The target was the Type I restriction modification DNA specificity protein from Fibrobacter.

Target sequence: MRNTTKNLAFANEFDYICSMSKDLSIIVQLGDVADLLVGYPFRSTCIPGGQGVLTCFLKDVDAGGVLNVLALKRVEGVSPSPSHLASEGDIVFRSRGTSFVAAVVPEVREHILVAAPMILIRVKDGVVLPEYLVWWINGAPGESYFKEHAKGTGIPLISKAVLEKMPLKLPSIEDQQKIIDLVNLNKKEQFLMSEIAIRKNLILEREISNYLESL

Starting minibinder sequence: ESFPDRLLEAKKKLVVVAENPDLGIKYIERYAERAEKYSGNDNPEQALRIMEEVVKEIFEEEARK

This is the structural model for those sequences.
């Protein structure tokens, strides 16, 4: 009897947000709006060390699309080119494994070396916001695309060529920002509501304990 | 105002309400009461209206204190 889809407006916000772009029929390929760069090809003798370059491996991007900068390790004995070094506003893409997700590189004091097979995505100025692109990649459109195009025996991989061809709806920068703002507010709301639910339960437990003590 | 603009404003207000746990509890309870009265609360417009009404109610109550 009770609706199991917890408030349709909240459960389907992603679909509603996507529909906001329907009146603007600009569909491009990811390669049209960003430069995609395969990460640094490590040899089998990676030299970990405290004096080296901060390095991002597949494991450093979690399934939620977050780059764990504080957990990054340093690697010595490398000669990277600028095409392997990510800075704030660049995107790192987890191209192999159980999930295919992207993360925006946050403010950092130094460049981050991106390890192959990860793909560094560098957006072209003024065309697409990095957070909008990550939202698209990590959302239903990206998931559907990767299910169809991840190939190989064993551990699935998305190649640079496949990723470059991913279709992308590209609204105005203003509309991209509005979508990002809604997504971020919804995440904050969901977090706060879950904490309130936990607190509500703790209050009840304390009131029941007090009642028992008064007997 | 357009649906996306209303949703943005309503969510901004809801986040402010939810940052105070006591007000957040009020929101959850009042939203649930209204949502149960309106069968078919799978309608995005109805869900937004309820959100707008409840946050407005709470803000107005707090302003009178």
């Amino acid at each position: 009897m009770r609706n199991t889809t917890k408030n349709l407006a909240f459960a389907n916000e992603f679909d509603y947000i996507c529909s906001m772009s329907k009146d603007l029929s600009i569909i491009v390929q990811l390669g049209d709006v960003a430069d995609l760069l395969v990460g640094y090809p490590f040899r089998s003798t990676c030299i970990p060390g405290g004096q080296g370059v901060l390095t991002c491996f597949l494991k450093d991007v979690d399934a939620g699309g977050v780059l764990n900068v504080l957990a990054l390790k340093r690697v010595e004995g490398v000669s990277p080119s600028p095409s392997h070094l990510a800075s704030e506003g660049d995107i790192v893409f987890r191209s192999r494994g159980t999930s295919f997700v992207a993360a925006v590189v946050p403010e950092v004091r130094e460049h981050i070396l991106v390890a192959a097979p990860m793909i560094l995505i560098r957006v072209k100025d003024g065309v697409v916001l990095p957070e909008y692109l990550v939202w698209w990649i990590n959302g239903a459109p990206g998931e559907s695309y990767f299910k169809e195009h991840a190939k190989g025996t064993g551990i699935p991989l998305i190649s640079k060529a496949v990723l470059e061809k991913m279709p992308l709806k590209l609204p105005s920068i203003e509309d991209q920002q509005k979508i990002i703002d809604l997504v971020n507010l919804n995440k904050k709301e969901q977090f706060l509501m879950s904490e309130i639910a936990i607190r509500k339960n703790l209050i009840l437990e304390r009131e029941i304990s007090n009642y028992l003590e008064s007997l | 105002e357009s649906f996306p603009d209303r949703l943005l404003e309503a969510k901004k207000k809801l986040v402010v309400v939810a940052e105070n746990p006591d007000l957040g509890i009020k929101y959850i309870e009042r939203y649930a009461e209204r949502a149960e009265k309106y069968s078919g609360n799978d309608n995005p417009e109805q869900a937004l209206r309820i959100m707008e009404e409840v946050v407005k109610e709470i803000f107005e109550e707090e302003a009178r204190k």

All structures and effects on binding described here were computed, not measured.

The first step introduced Ala18Leu into helix 1 of the binder, where the alanine had rested against target Leu192. Predicted affinity was higher, and the variant became the reference, the design on which the next substitution was made and against which it was judged. The leucine kept Leu192 and also reached Glu189, Met193 and Ile196 along the same target helix. The binder shifted on the target, with its Asp22 gaining a salt bridge to target Arg199 and its Leu14 losing contact with target Met193. The larger side chain probably covered a mostly nonpolar patch that alanine was too short to span.

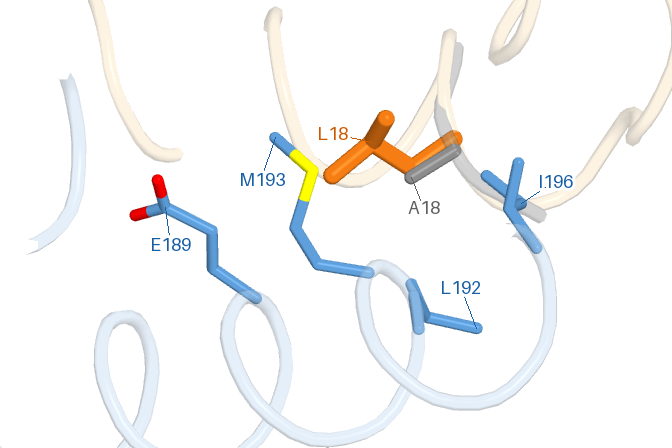
Ala18Leu, with the old side chain in gray, the new one in orange, and target Glu189, Leu192, Met193 and Ile196 in blue. Only one of the repeated predictions is pictured each time, with dashes for its possible hydrogen bonds; the discussion ignores those that don't recur across predictions.

Step 2, Pro4Met, replaced a proline near the start of helix 1 that lay against target Ile17 and Met20. The modelled interaction got stronger, and the substitution was carried forward. Met4 retained Ile17 and exchanged Met20 for target Lys178 and Ile179, while binder Leu8 also came to rest on Lys178. A long, flexible, nonpolar side chain may have suited this site because it could reach across neighbouring target helices, which the compact proline ring did not.

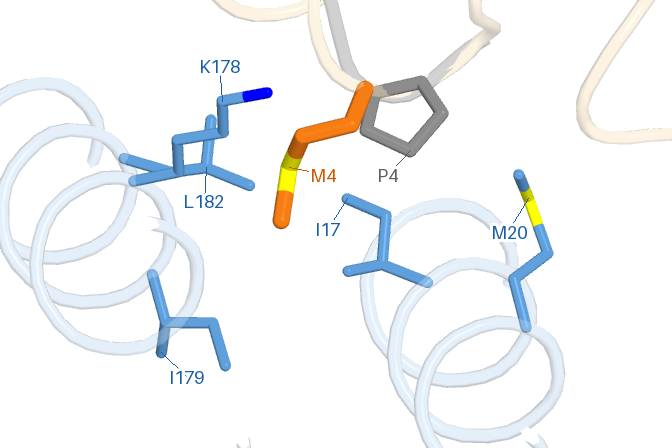
Pro4Met, shown with target Ile17, Met20, Lys178, Ile179 and Leu182.

In step 3, Lys12Pro altered a residue in the middle of helix 1 that contacted target Leu185. The substitution was predicted to be deleterious, and the reference kept its lysine. Pro12 still touched Leu185, and binder Asp42 gained a hydrogen bond to target Asn12, so the contacts did not account for the result. Proline lacks the backbone amide hydrogen needed for helical hydrogen bonding, and it probably strained the helix that carried much of the interface.

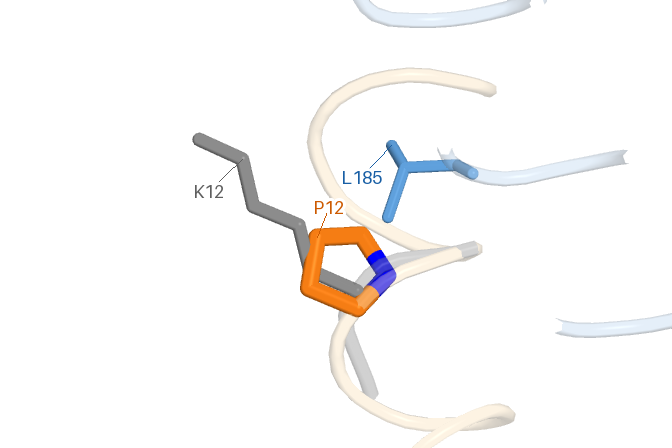
Lys12Pro beside target Leu185.

Step 4 made the substitution Asp42Tyr in a binder loop, where the aspartate only grazed target Leu8. Predicted affinity was essentially unchanged, and the reference stayed as it was. The tyrosine settled against target Asn12, but a contact with a polar residue at the edge of the interface may have buried too little surface to matter.

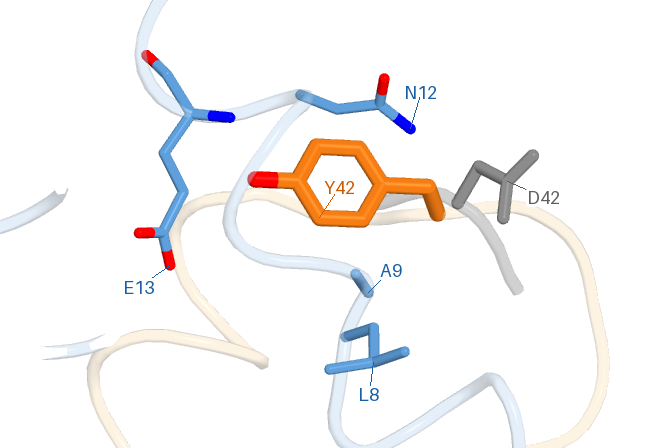
Asp42Tyr, shown with target Leu8, Ala9, Asn12 and Glu13.

The same aspartate, with its marginal contact to target Leu8, was replaced in step 5 by Asp42Phe. This was predicted to be neutral and was not retained. The phenylalanine merely brushed target Lys6. Together with the tyrosine result, this suggested that the loop faced no pocket able to reward an aromatic ring.

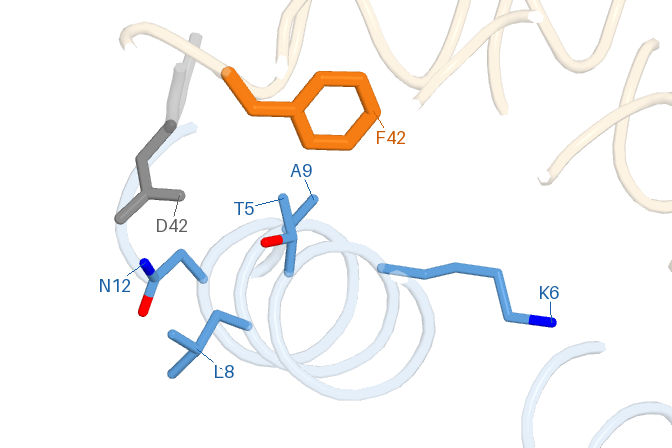
Asp42Phe, shown with target Thr5, Lys6, Leu8, Ala9 and Asn12.

Step 6 combined Gly24Ile in helix 2 with Leu48Asn in helix 3. Gly24 had been just within reach of target Ile196, and Leu48 had made no persistent contact with the target. The modelled interaction became much weaker, and neither substitution was kept. Ile24 pressed against Ile196 and Asn48 formed a hydrogen bond to target Tyr16, but the binder moved. Its Leu18 lost Ile196, and its Pro21 and Asp22 both disengaged from target Arg199. Added bulk at position 24 may have wedged the binder away from the target, or a polar residue at position 48 may have disturbed the binder's own packing. Neither substitution was tested alone, so their contributions could not be separated.

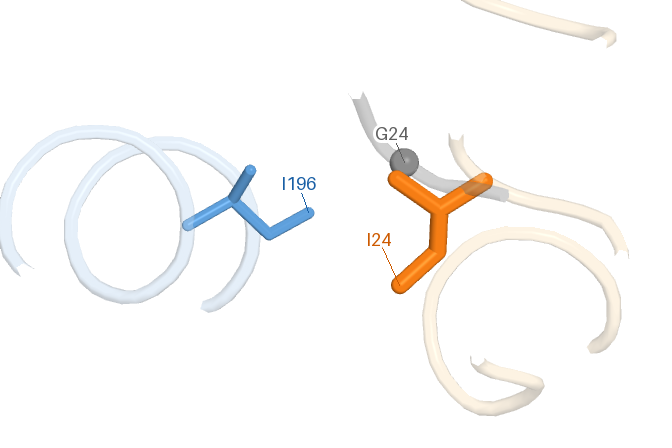
Gly24Ile beside target Ile196.

Step 7 paired Leu18Ile with Leu48Val. In the reference, Leu18 lay against target Glu189, Leu192, Met193 and Ile196, whereas Leu48 had no regular partner on the target. Predicted affinity was lower, and both leucines were retained. Ile18 touched the same target residues and Val48 likewise found no partner, although the binder repositioned and its Val15 picked up target Glu189. The contacts offered no clear cause. Both new residues branch at the beta carbon and are less favorable in helices than leucine, so either could have contributed.

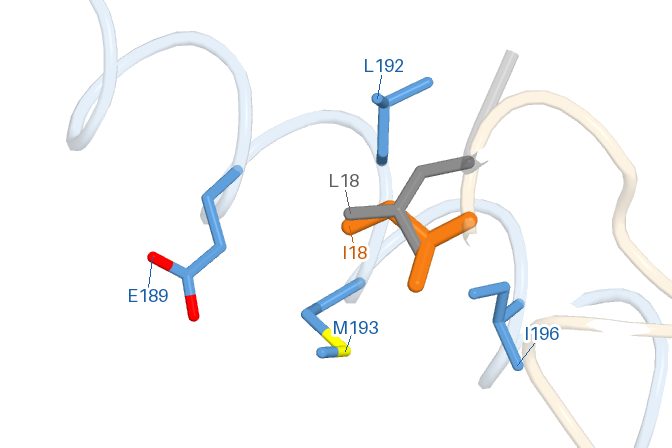
Leu18Ile, shown with target Glu189, Leu192, Met193 and Ile196.

In step 8, Val15Thr changed a helix 1 residue that leaned on target Lys188. The modelled interaction weakened, and the valine stayed. Thr15 preserved the Lys188 contact, as might be expected from its similar shape. Exchanging a methyl group for a hydroxyl probably made it a poorer partner for the aliphatic part of the lysine side chain, since a partly buried hydroxyl is costly without a compensating hydrogen bond.

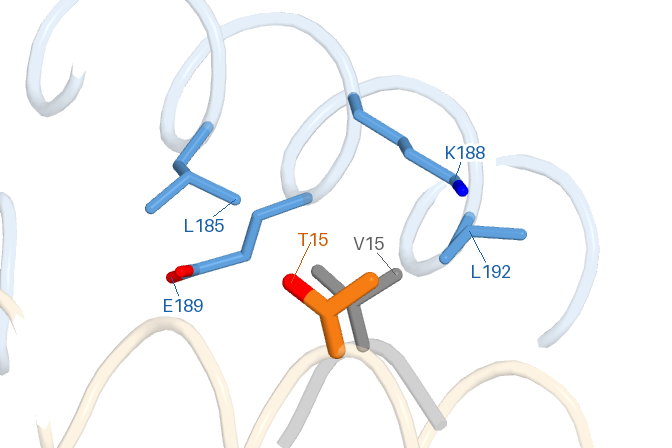
Val15Thr, shown with target Leu185, Lys188, Glu189 and Leu192.

Step 9 applied Leu18Met to the leucine that sat among target Glu189, Leu192, Met193 and Ile196. The change was predicted to be deleterious and was dropped. Methionine reached all the same residues, but binder Tyr27 lost its contact with target Met193. The longer, more flexible side chain may have fitted the patch less snugly and disturbed the packing next to it.

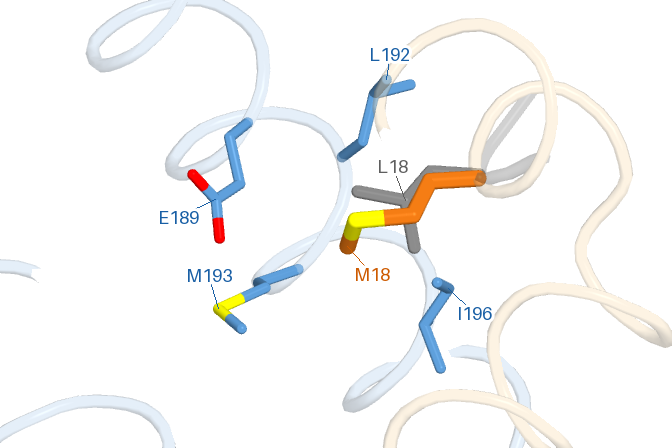
Leu18Met, shown with target Glu189, Leu192, Met193 and Ile196.

Leu18Phe and Asp22Glu were introduced together in step 10. Leu18 had covered the target patch from Glu189 to Ile196, and Asp22, in helix 2, had formed a salt bridge with target Arg199. Predicted affinity was far lower, leaving the reference unchanged. Phe18 kept the leucine's partners, but Glu22 made no lasting target contact, and binder Tyr27 again lost target Met193. New contacts from binder Met4 to target Leu182 and from binder Val15 to target Glu189 did not compensate. Crowding by the aromatic ring and loss of the salt bridge were both plausible causes, and this step could not distinguish them.

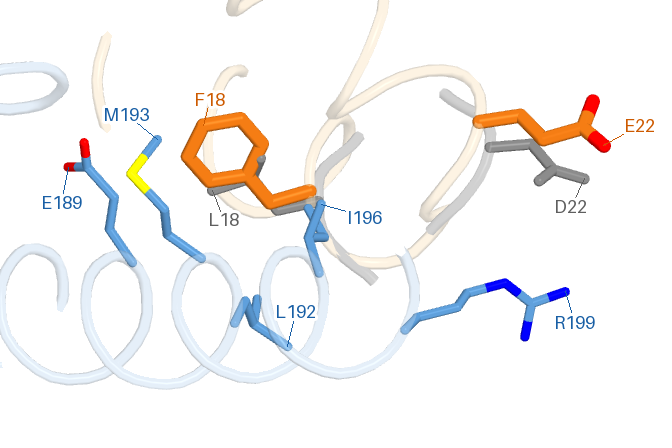
Leu18Phe and Asp22Glu, shown with target Glu189, Leu192, Met193, Ile196 and Arg199.

Step 11 examined Leu18Ile alone, again replacing the leucine that contacted target Glu189, Leu192, Met193 and Ile196. The modelled interaction got weaker, so Leu18 remained in the reference. Isoleucine kept those contacts, and binder Val15 gained target Glu189. This substitution was therefore unfavorable even without Leu48Val. Because isoleucine and methionine both touched the same residues as leucine yet fared worse, the preference probably reflected side-chain shape as well as size and hydrophobicity.

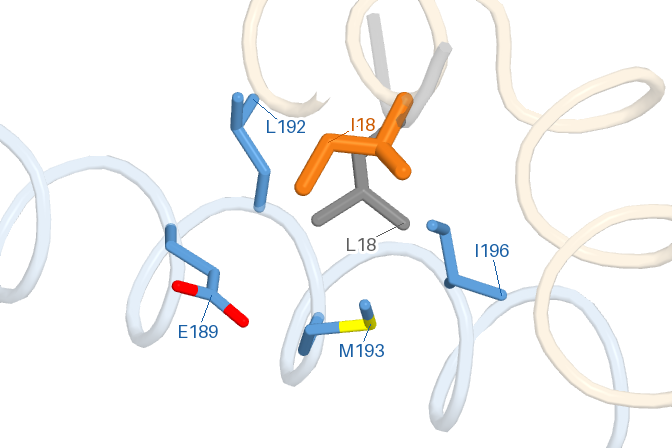
Leu18Ile among target Glu189, Leu192, Met193 and Ile196.

Step 12 combined Ile25Glu in helix 2 with Asp42Pro in the loop. Ile25 had rested on target Lys200, and Asp42 had made only glancing contact with target Leu8. The pair was predicted to be beneficial, and both substitutions entered the reference. Glu25 stayed against Lys200 and added a salt bridge to target Arg199, while Pro42 had no consistent contact with the target. An acidic side chain beside these basic residues was a likely source of the gain. However, proline may also have stiffened the loop, and no variant isolated either effect.

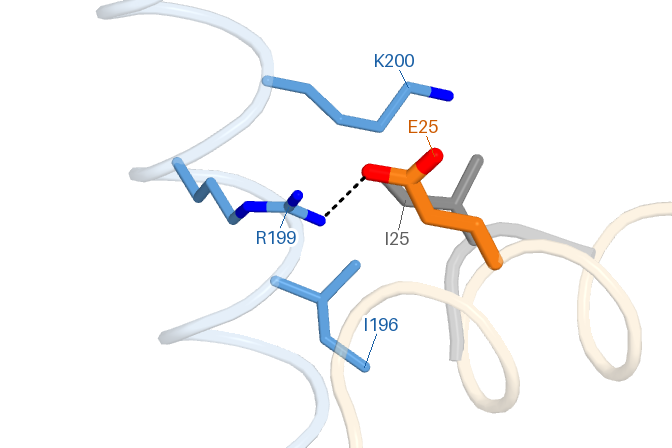
Ile25Glu, shown with target Ile196, Arg199 and Lys200.

In step 13, Val15Ile enlarged the helix 1 residue that contacted target Lys188. The modelled interaction was about as strong as before, and the substitution was not adopted. Ile15 kept Lys188 and extended to target Glu189 and Leu192, but the wider contact brought no evident benefit. Taken with the threonine result, this suggested that nonpolar character mattered more at this position than a little extra bulk.

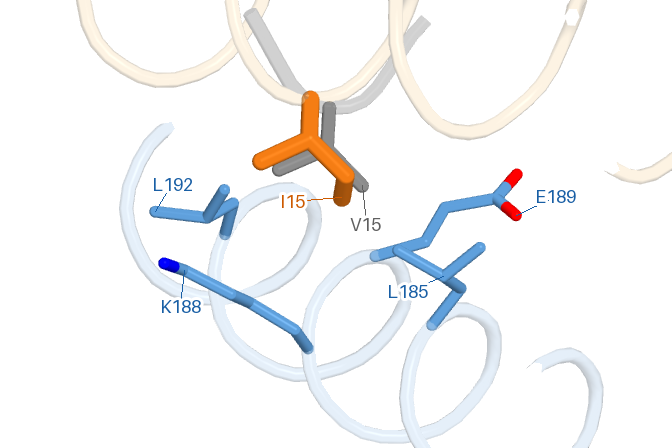
Val15Ile, shown with target Leu185, Lys188, Glu189 and Leu192.

Step 14 introduced Asn41Ile at a loop position that had no stable contact with the target. The effect was predicted to be neutral, and the reference kept its asparagine. The isoleucine only skimmed target Arg2 and Asn7, probably too lightly for its nonpolar surface to contribute.

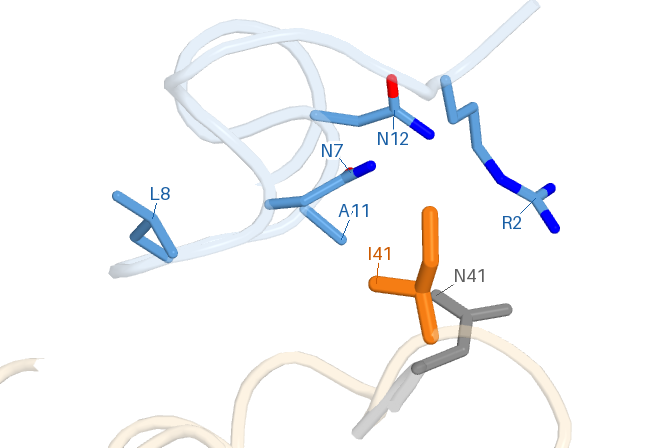
Asn41Ile, shown with target Arg2, Asn7, Leu8, Ala11 and Asn12.

Step 15, Pro44Ser, replaced a proline at the start of helix 3 that lay against target Tyr16. Predicted affinity stayed about the same, and the proline was retained. Ser44 made no sustained target contact, which suggested that packing on Tyr16 from this position contributed little. Both residues are also commonly tolerated at the beginning of a helix.

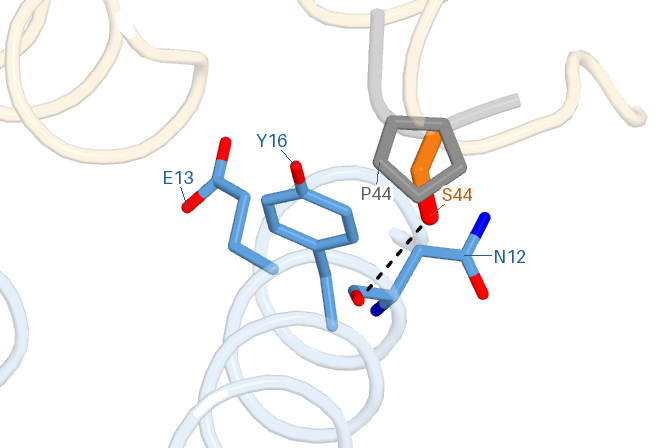
Pro44Ser, shown with target Asn12, Glu13 and Tyr16.

The best design of the series was the reference established in step 12, which carried Pro4Met, Ala18Leu, Ile25Glu and Asp42Pro. Its predicted affinity was far higher than that of the starting design, and its interface was modelled with confidence.

Final minibinder sequence: ESFMDRLLEAKKKLVVVLENPDLGEKYIERYAERAEKYSGNPNPEQALRIMEEVVKEIFEEEARK

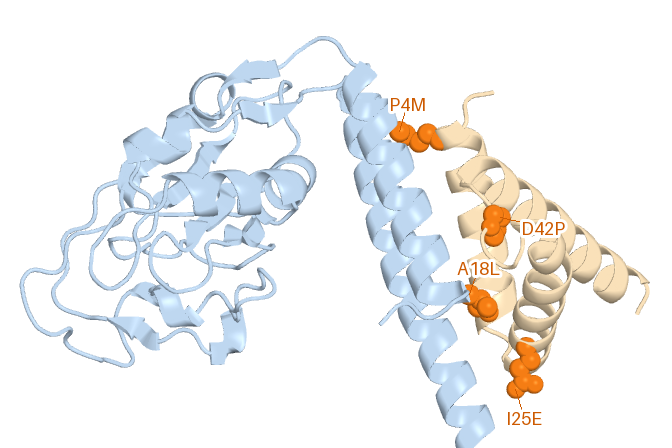
The final complex, with the target in pale blue, the binder in pale orange, and the side chains that differ from the starting design as orange spheres.

Overall, the predictions favored a binder whose first two helices laid nonpolar side chains along the target's helical surface from Lys178 to Lys200, bordered by complementary charges. Leucine was the preferred residue at binder position 18, facing target Leu192 and Met193. Methionine was favored over proline at position 4, near target Lys178, and either valine or isoleucine suited position 15, against target Lys188. The best design also placed the acidic Asp22 and Glu25 against target Arg199, although these positions were changed only alongside other substitutions.

Other parts of the modelled interface were never varied. Binder Phe3 covered target Tyr16 and Met20, binder Leu7 and Leu8 met target Leu182, and binder Tyr27 and Ile28 met target Met193. Salt bridges joined binder Asp5 to target Lys178, binder Lys11 to target Glu13 and Glu189, and binder Glu19 to target Lys188.

The predictions disfavored proline at binder position 12 in the middle of helix 1, polar threonine at position 15, and alanine, isoleucine or methionine at position 18. They weighed most heavily against Gly24Ile with Leu48Asn and Leu18Phe with Asp22Glu, both of which lost the salt bridge to target Arg199. Bulky hydrophobic residues at loop positions 41 and 42 offered no predicted advantage.